Q: Which surface of the target does this binder cover? The target is a bacterial DUF1905 domain-containing protein, and the design is an 88-residue minibinder.

Target sequence: MSDHVFHAQVWEHSPDEPGSRHFLTLPADVAEDVAFEAGPRGGFGSVRVEVTVGRSTWRTSLFPDSKAGTFVLPMKKPVRLANDLHAGDTCEVRLTLVGS

Starting binder sequence: MAKKKAKKLLKKLQKLVEDFYGVDDAGAVIDETKDAYNLWTSEEVIEGGKETDVIIKVTVTKDGYKVLIRAPKKLTKKVLKLAKKVLG

In silico complex, binder last:
Amino acid sequence: MSDHVFHAQVWEHSPDEPGSRHFLTLPADVAEDVAFEAGPRGGFGSVRVEVTVGRSTWRTSLFPDSKAGTFVLPMKKPVRLANDLHAGDTCEVRLTLVGS
Amino acid sequence: MAKKKAKKLLKKLQKLVEDFYGVDDAGAVIDETKDAYNLWTSEEVIEGGKETDVIIKVTVTKDGYKVLIRAPKKLTKKVLKLAKKVLG
Repeated sequence: MSDHVFHAQVWEHSPDEPGSRHFLTLPADVAEDVAFEAGPRGGFGSVRVEVTVGRSTWRTSLFPDSKAGTFVLPMKKPVRLANDLHAGDTCEVRLTLVGS
Repeated sequence: MAKKKAKKLLKKLQKLVEDFYGVDDAGAVIDETKDAYNLWTSEEVIEGGKETDVIIKVTVTKDGYKVLIRAPKKLTKKVLKLAKKVLG
């Protein structure tokens, strides 16, 4: 079980796109380590993680960004509000893979 | 056209999960690969006093679609019906 600690910028999808509005993108080296540690991901293709940002710790999934060769992490509203995070802000992320 | 239907389905799936759990921030992601659109909708919820993760994946190809789902039976039924309505 490895902790991954990195900084990432919160970014926002354009209003015309469906889905989550705010994301973090994993740096390439972290994404490579995460993919290696996860191994075969089964049919879902996502990676379950426990994430800490500021005062929030929660469990969620990383989802592939195939074009960029990395993963994205949806940044949900309660986490953003609790930590006063907006698009363009950089935050420190600690994440650990969890079982399925 | 497959991309447009996939985006439409993702929006509806996100709304369905949000309505089912009374939230406004369900996870929702679309990823385009060479041969498919993969859609995910997810939420961390408490059901029956136990914390659980809901995750729904729909893979849309030129030949059809596949659904992989870890969710309560009531939500699963709604997801399958919605996918058939939008994609079928």

A: It covers a hydrophobic patch including target F23, F44 and F63, bordered by the basic target residues R48, K76 and K77. Binder V29, W40, I55 and L68 meet the patch, while binder acids pair with the border. All structures and binding effects here are inferred by computation, not measured.

Q: The first candidate is I69T, on binder strand 4, where the isoleucine grazes target F44. How does the thermodynamic favourability of binding change?

A: It is predicted to rise, making this the running best. The threonine also just grazes target F44, but binder E44 gains a hydrogen bond to target W58, and binder D53 one to the backbone of target S61. The benefit may be indirect.

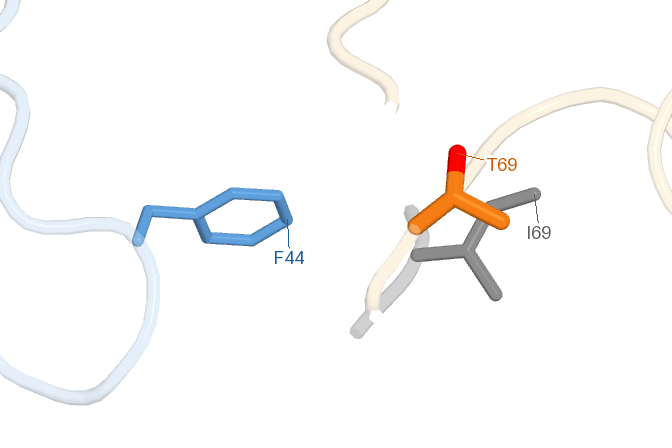
I69T beside target F44, with the old side chain gray, the new one orange and the target blue. Here and below, any dashes link polar atoms that lie close in one sampled model; only those that persist from model to model count as bonds in the text.

Q: On strand 2, binder W40 lies against target F63 and P64 and hydrogen-bonds to the backbone of target F44. Binder E44 hydrogen-bonds to target W58 and T60. Is W40Y/E44F the better binder?

A: No, it is predicted to be worse. Tyrosine keeps the tryptophan's contacts, while phenylalanine trades the glutamate's hydrogen bonds for packing against target R59. That trade is the likelier cost, though this pair cannot settle it.

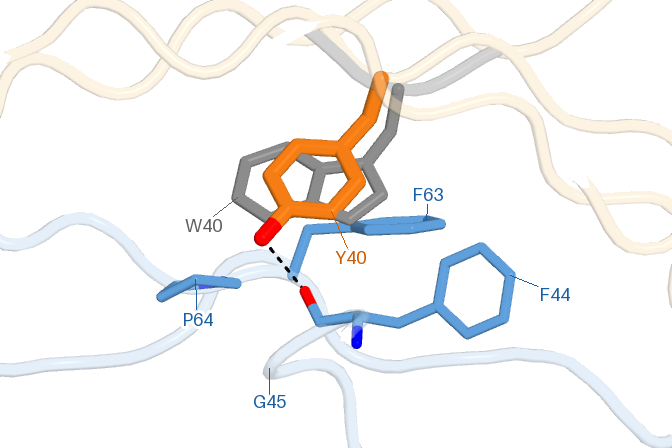
W40Y with target F44, F63 and P64.

Q: Binder loop residue D24 forms a salt bridge with target K77, and binder K57 on strand 3 meets target G43 and F44. Does D24R/K57R improve affinity?

A: No, predicted affinity is poorer. Binder R57 adds a hydrogen bond to the backbone of target F44, but binder R24 finds no lasting partner. Reversing the charge near a lysine may outweigh the added bond.

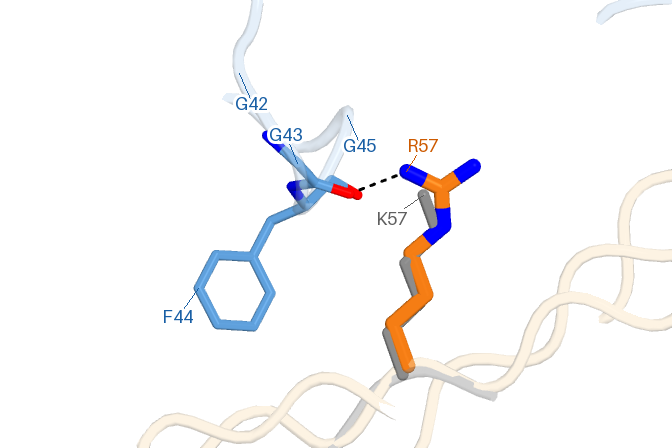
K57R with target G43, F44 and G45.

Q: Binder R70, on strand 4, only brushes target F44. How does R70F stack up against the running best?

A: Far behind in predicted binding. The new ring rests against target F44, yet binder D24 and D25 lose their bonds to target K77, and binder E44 its bond to target W58. The local packing seems to come at the expense of polar contacts elsewhere.

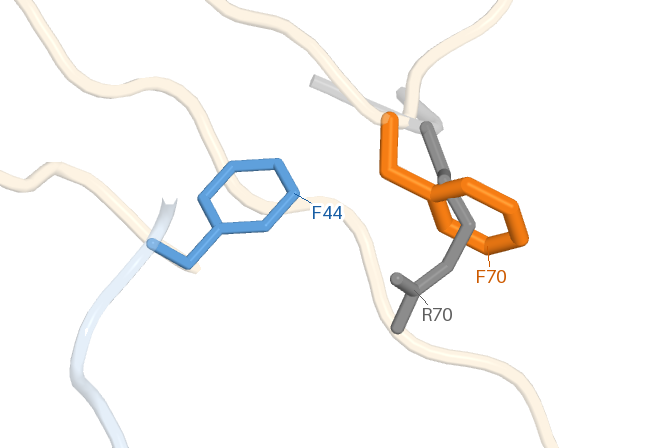
R70F beside target F44.

Q: Binder loop residue D25 touches target K76 and K77, while binder E44 bonds to target W58 and T60. Is D25S/E44D a stronger binder or a weaker one?

A: A much weaker one, as modelled. The serine hardly reaches target K76. The shorter acid pairs with target R48 and K76, and binder D53 loses target T60 and S61. New salt bridges apparently cannot replace the earlier arrangement.

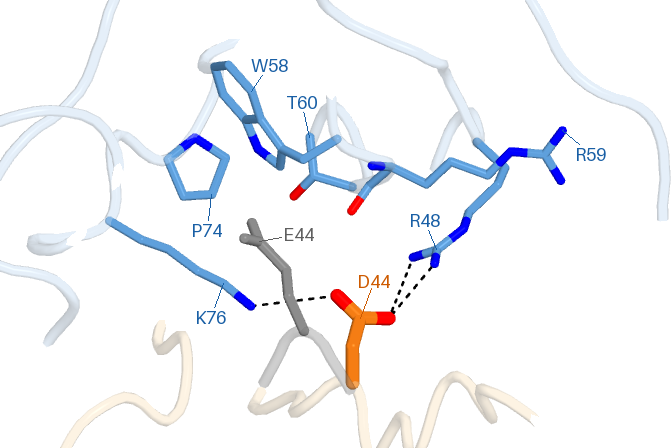
E44D with target R48, W58, T60 and K76.

Q: E44T/E51Y changes that glutamate again, along with binder E51 on strand 3, which skims target T57, W58 and R59. Does it hurt or help?

A: It is predicted to hurt. Threonine bonds to the backbone of target R59, tyrosine makes little contact, and binder D53 again loses target T60 and S61. Position 44 may need glutamate's combination of reach and charge.

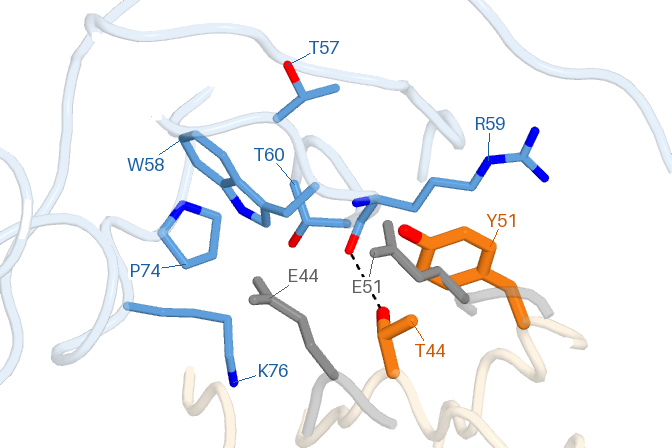
E44T/E51Y with target W58, R59 and T60.

Q: D25W/D31N replaces the aspartate beside target K76 and K77, plus one on binder strand 1 that hydrogen-bonds to target S66 near target D65. What happens to the favourability of binding?

A: It falls sharply in the prediction. The binder cannot be placed reliably on the target, so contacts offer no explanation.

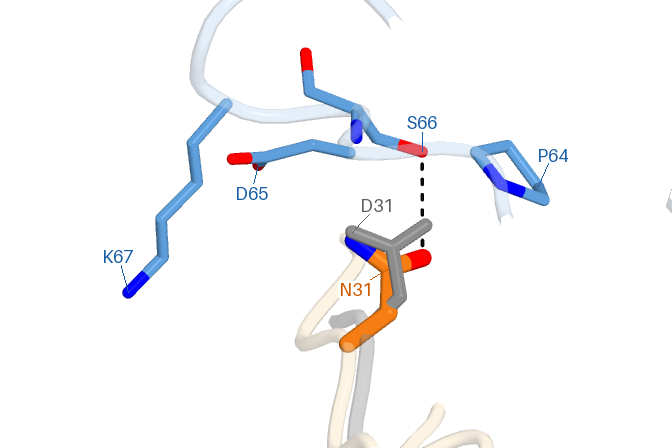
D31N with target D65, S66 and K67.

Q: D31N/E51T changes the same partner of target S66, and the glutamate skimming target W58 and R59. Is this candidate predicted to bind better?

A: No, it is predicted to bind worse. Asparagine keeps the bonds to target S66 and removes the like-charge pairing with target D65, while threonine engages target W58 and R59. However, binder K50 now approaches target R59, and that repulsion may contribute.

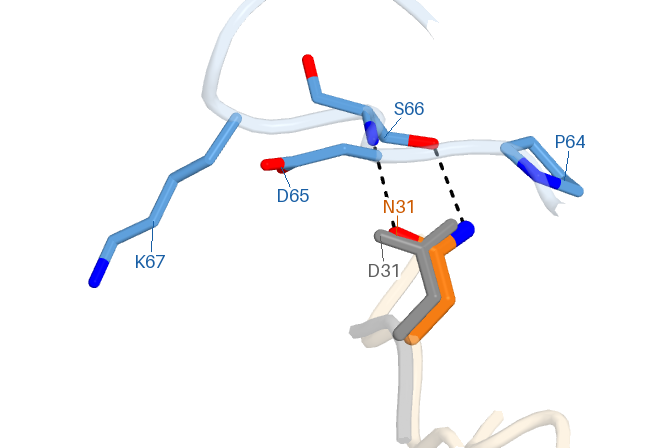
D31N with target P64, D65 and S66.

Q: Binder Q14, on helix 1, bonds to the backbone of target G19, and binder loop residue A26 grazes target K76. Does Q14M/A26T give better affinity?

A: No, computed affinity is about equal, so the pair is not kept. Methionine lies against target R21, perhaps offsetting the lost hydrogen bond, and threonine stays peripheral.

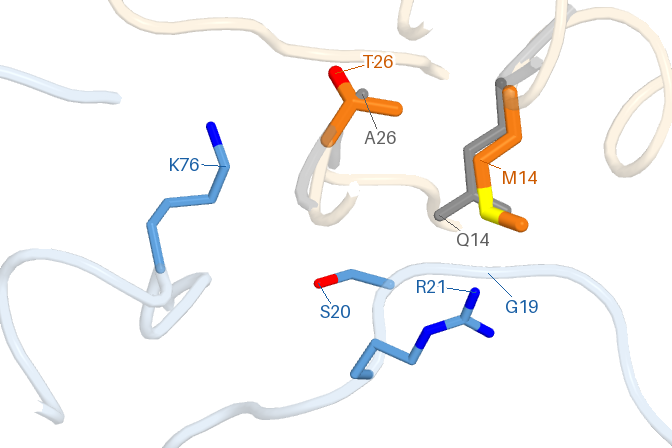
Q14M/A26T with target G19, R21 and K76.

Q: Binder M1 has no stable target contact, and binder G27 on strand 1 scarcely reaches target K76. How does M1S/G27T compare with the running best?

A: It comes out ahead in predicted binding and is carried forward with I69T. The serine still has no partner, but the threonine packs against target F63 and P74. It plausibly fills space that glycine leaves over the hydrophobic patch, and its branched side chain suits a strand, although neither substitution appears alone.

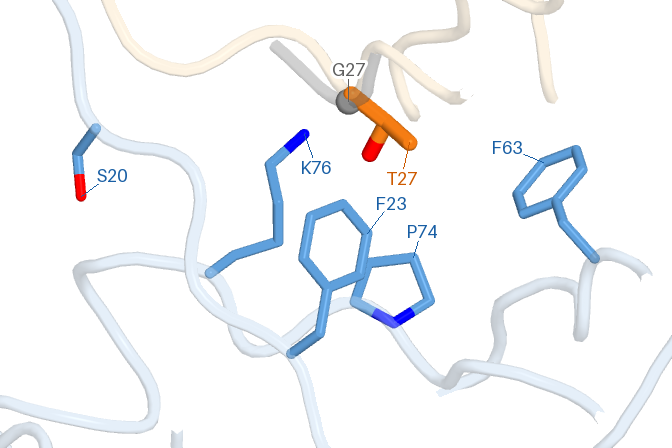
G27T with target F23, F63 and P74.

Q: Binder L10, on helix 1, lightly touches target R21. Is L10V stronger or weaker?

A: Neither; it is predicted to bind equivalently, and leucine stays. Valine makes no persistent contact, but there is probably little to lose.

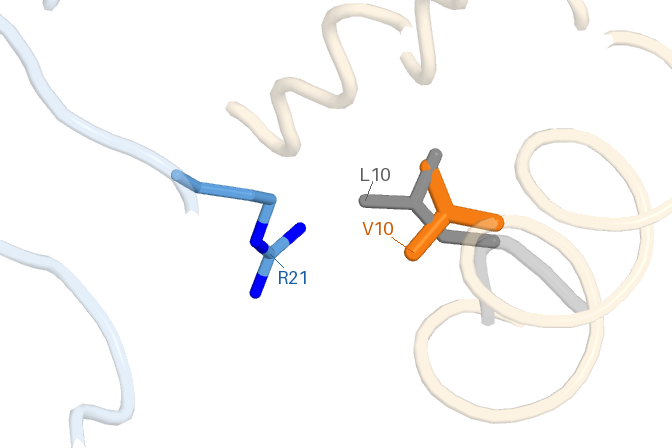
L10V beside target R21.

Q: Binder A26 now brushes target R21 and K76, and binder E32 on strand 1 forms a salt bridge with target K67. Does A26Q/E32D help or hurt?

A: It hurts predicted binding badly. Aspartate keeps the salt bridge, and glutamine grazes target S20. Neighbouring binder D25 loses its backbone hydrogen bond to target K76 and pairs with target R80. The loop may shift, but the contacts do not clearly explain so large a drop.

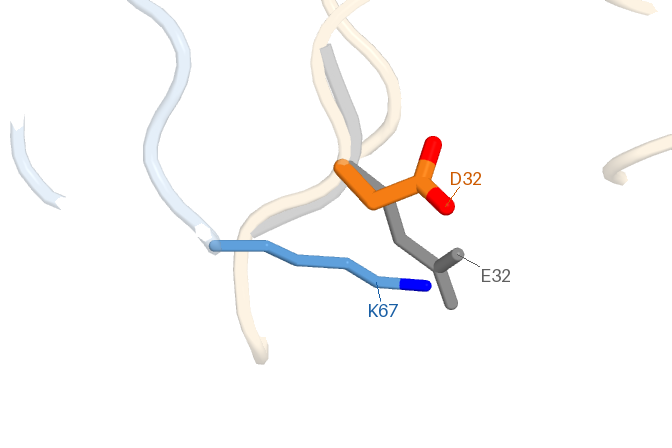
E32D beside target K67.

Q: Binder A28, on strand 1, touches target R21 and bonds to it through its own backbone. Binder S42, on strand 2, skims target F63 and K76. How does A28L/S42R affect favourability?

A: It is predicted to go down. Leucine only brushes target R21 and F23, and arginine bonds to target S61 but sits near target R48. Both the lost backbone bond and charge repulsion could matter.

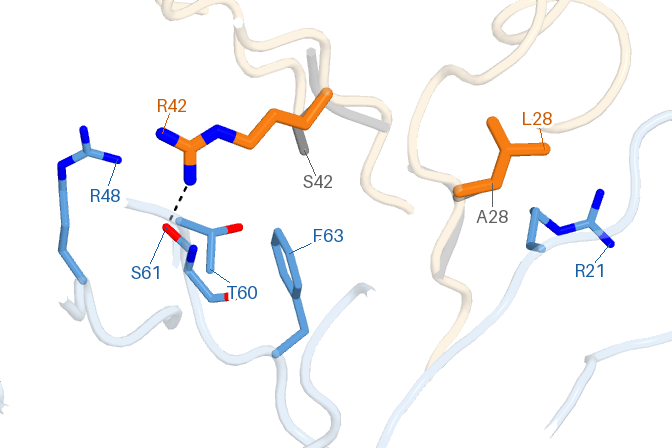
A28L/S42R with target R21, R48 and S61.

Q: Binder W40 still contacts target F44, F63 and P64. Is W40Y alone the better binder?

A: No, it is predicted to be comparable, so tryptophan stays. Tyrosine preserves both the packing and the hydrogen bond, suggesting that either ring serves. This points toward E44F as the earlier liability, although the background differs.

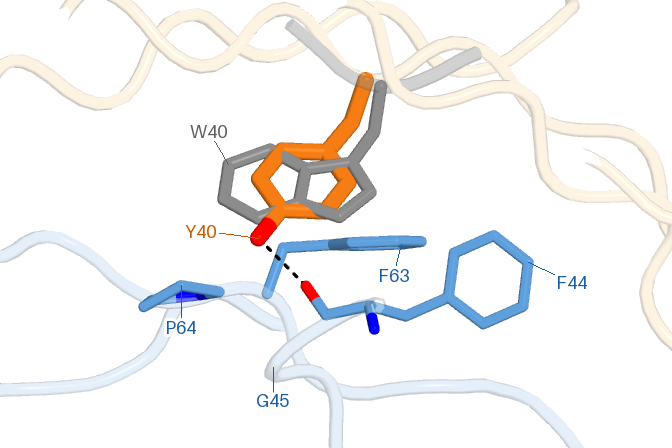
W40Y with target F44, F63 and P64.

Q: A26Y/D53N replaces the alanine brushing target R21 and K76, and a strand 3 aspartate salt-bridged to target R48. Does affinity improve?

A: Yes, predicted affinity is better, and both substitutions join the running best. Asparagine rests against target R48 without the salt bridge, and tyrosine makes only glancing contacts. Nearby, binder A28 gains a backbone-to-backbone hydrogen bond with target S20, and binder Q14 and A28 settle against target G19. A closer fit to this target loop may explain the gain, even though binder D24 loses its salt bridge.

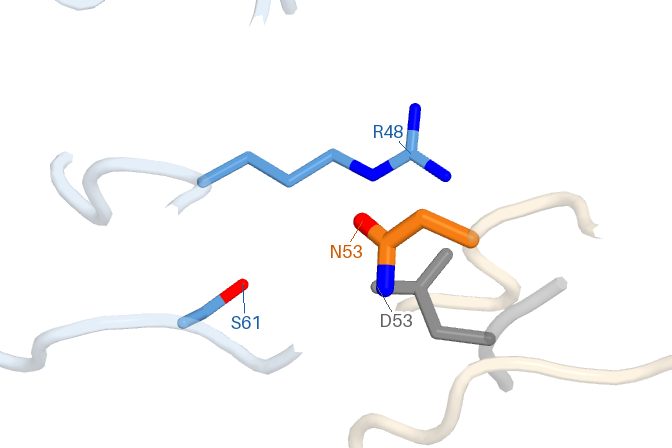
D53N with target R48 and S61.

Q: Binder K7, on helix 1, pairs with target E17 and touches target P18. Binder L68, on strand 4, covers target G43 and F44. Where does K7M/L68F stand?

A: Behind the running best in predicted binding. Both new side chains keep their packing partners, but methionine cannot form the salt bridge, which is a plausible cost.

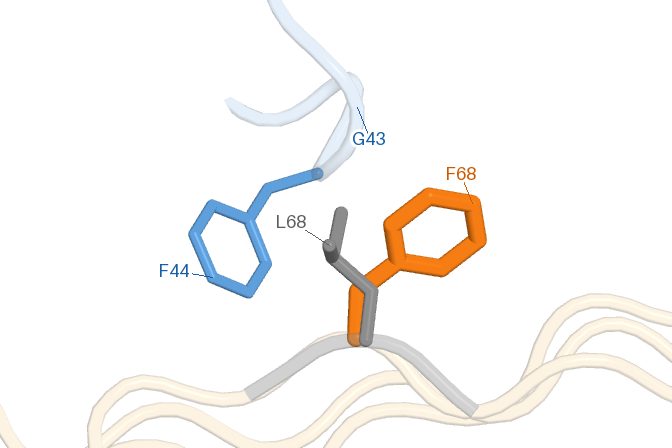
L68F with target G43 and F44.

Q: Binder A28 now sits against target G19 and bonds to target S20. Does A28Q make a stronger or weaker binder?

A: A weaker one, by prediction. Glutamine keeps those contacts, but binder Q14 loses target G19 and binder S42 loses target F63. As with leucine here, extra bulk may disturb the fit.

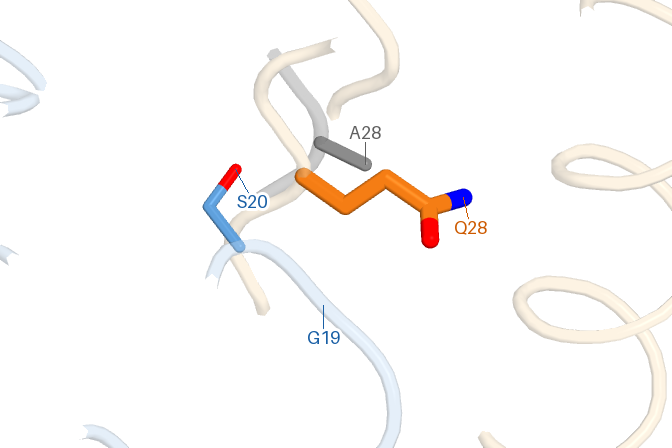
A28Q with target G19 and S20.

Q: Binder D31 bonds to target S66, and binder E43 on strand 2 forms a salt bridge with target K76. Does D31T/E43Q hurt or help?

A: It is predicted to hurt greatly. Threonine bonds to the backbone of target P64 instead, glutamine has no regular partner, and binder D25 and W40 lose hydrogen bonds too. Removing two polar anchors together may unsettle the wider interface.

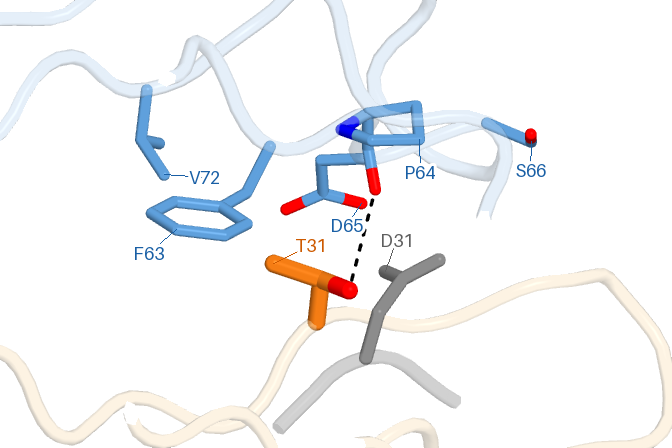
D31T with target P64, D65 and S66.

Q: Which candidate is best overall?

A: The one carrying M1S/A26Y/G27T/D53N/I69T. It is predicted to bind far better than the start, with a confidently modelled interface.

Final sequence: SAKKKAKKLLKKLQKLVEDFYGVDDYTAVIDETKDAYNLWTSEEVIEGGKETNVIIKVTVTKDGYKVLTRAPKKLTKKVLKLAKKVLG

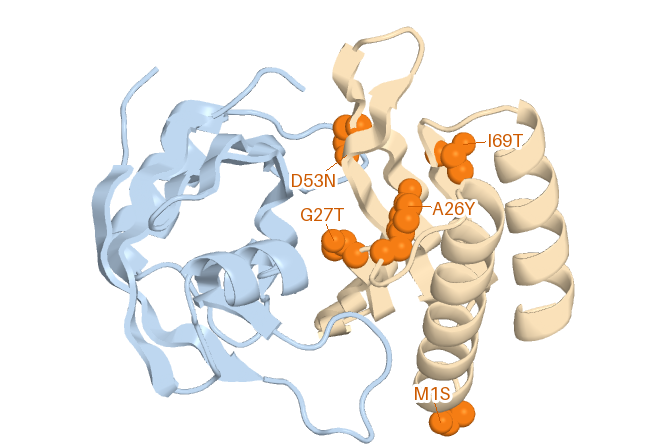
The final complex, with the target pale blue, the binder pale orange and side chains that differ from the start as orange spheres.

Q: What does this target want from a binder?

A: The predictions favour a well-covered hydrophobic patch: binder T27 and V29 against target F63, and binder I55, K57, L68 and R70 around target F44. Binder position 40 suits an aromatic hydrogen-bond donor, and position 28 a small residue whose backbone can meet target S20.

Around the edge, they favour binder K7 with target E17, binder D25 and E43 with target K76, binder D31 with target S66, binder E32 with target K67, and binder E44 with target R48. Much of that evidence comes from paired substitutions, so individual contributions remain uncertain. Binder T69 and the Y26/N53 pair appear to help indirectly.

They argue against adding positive charge near the target's basic border, replacing binder E44, enlarging binder A28 or putting phenylalanine at binder position 70.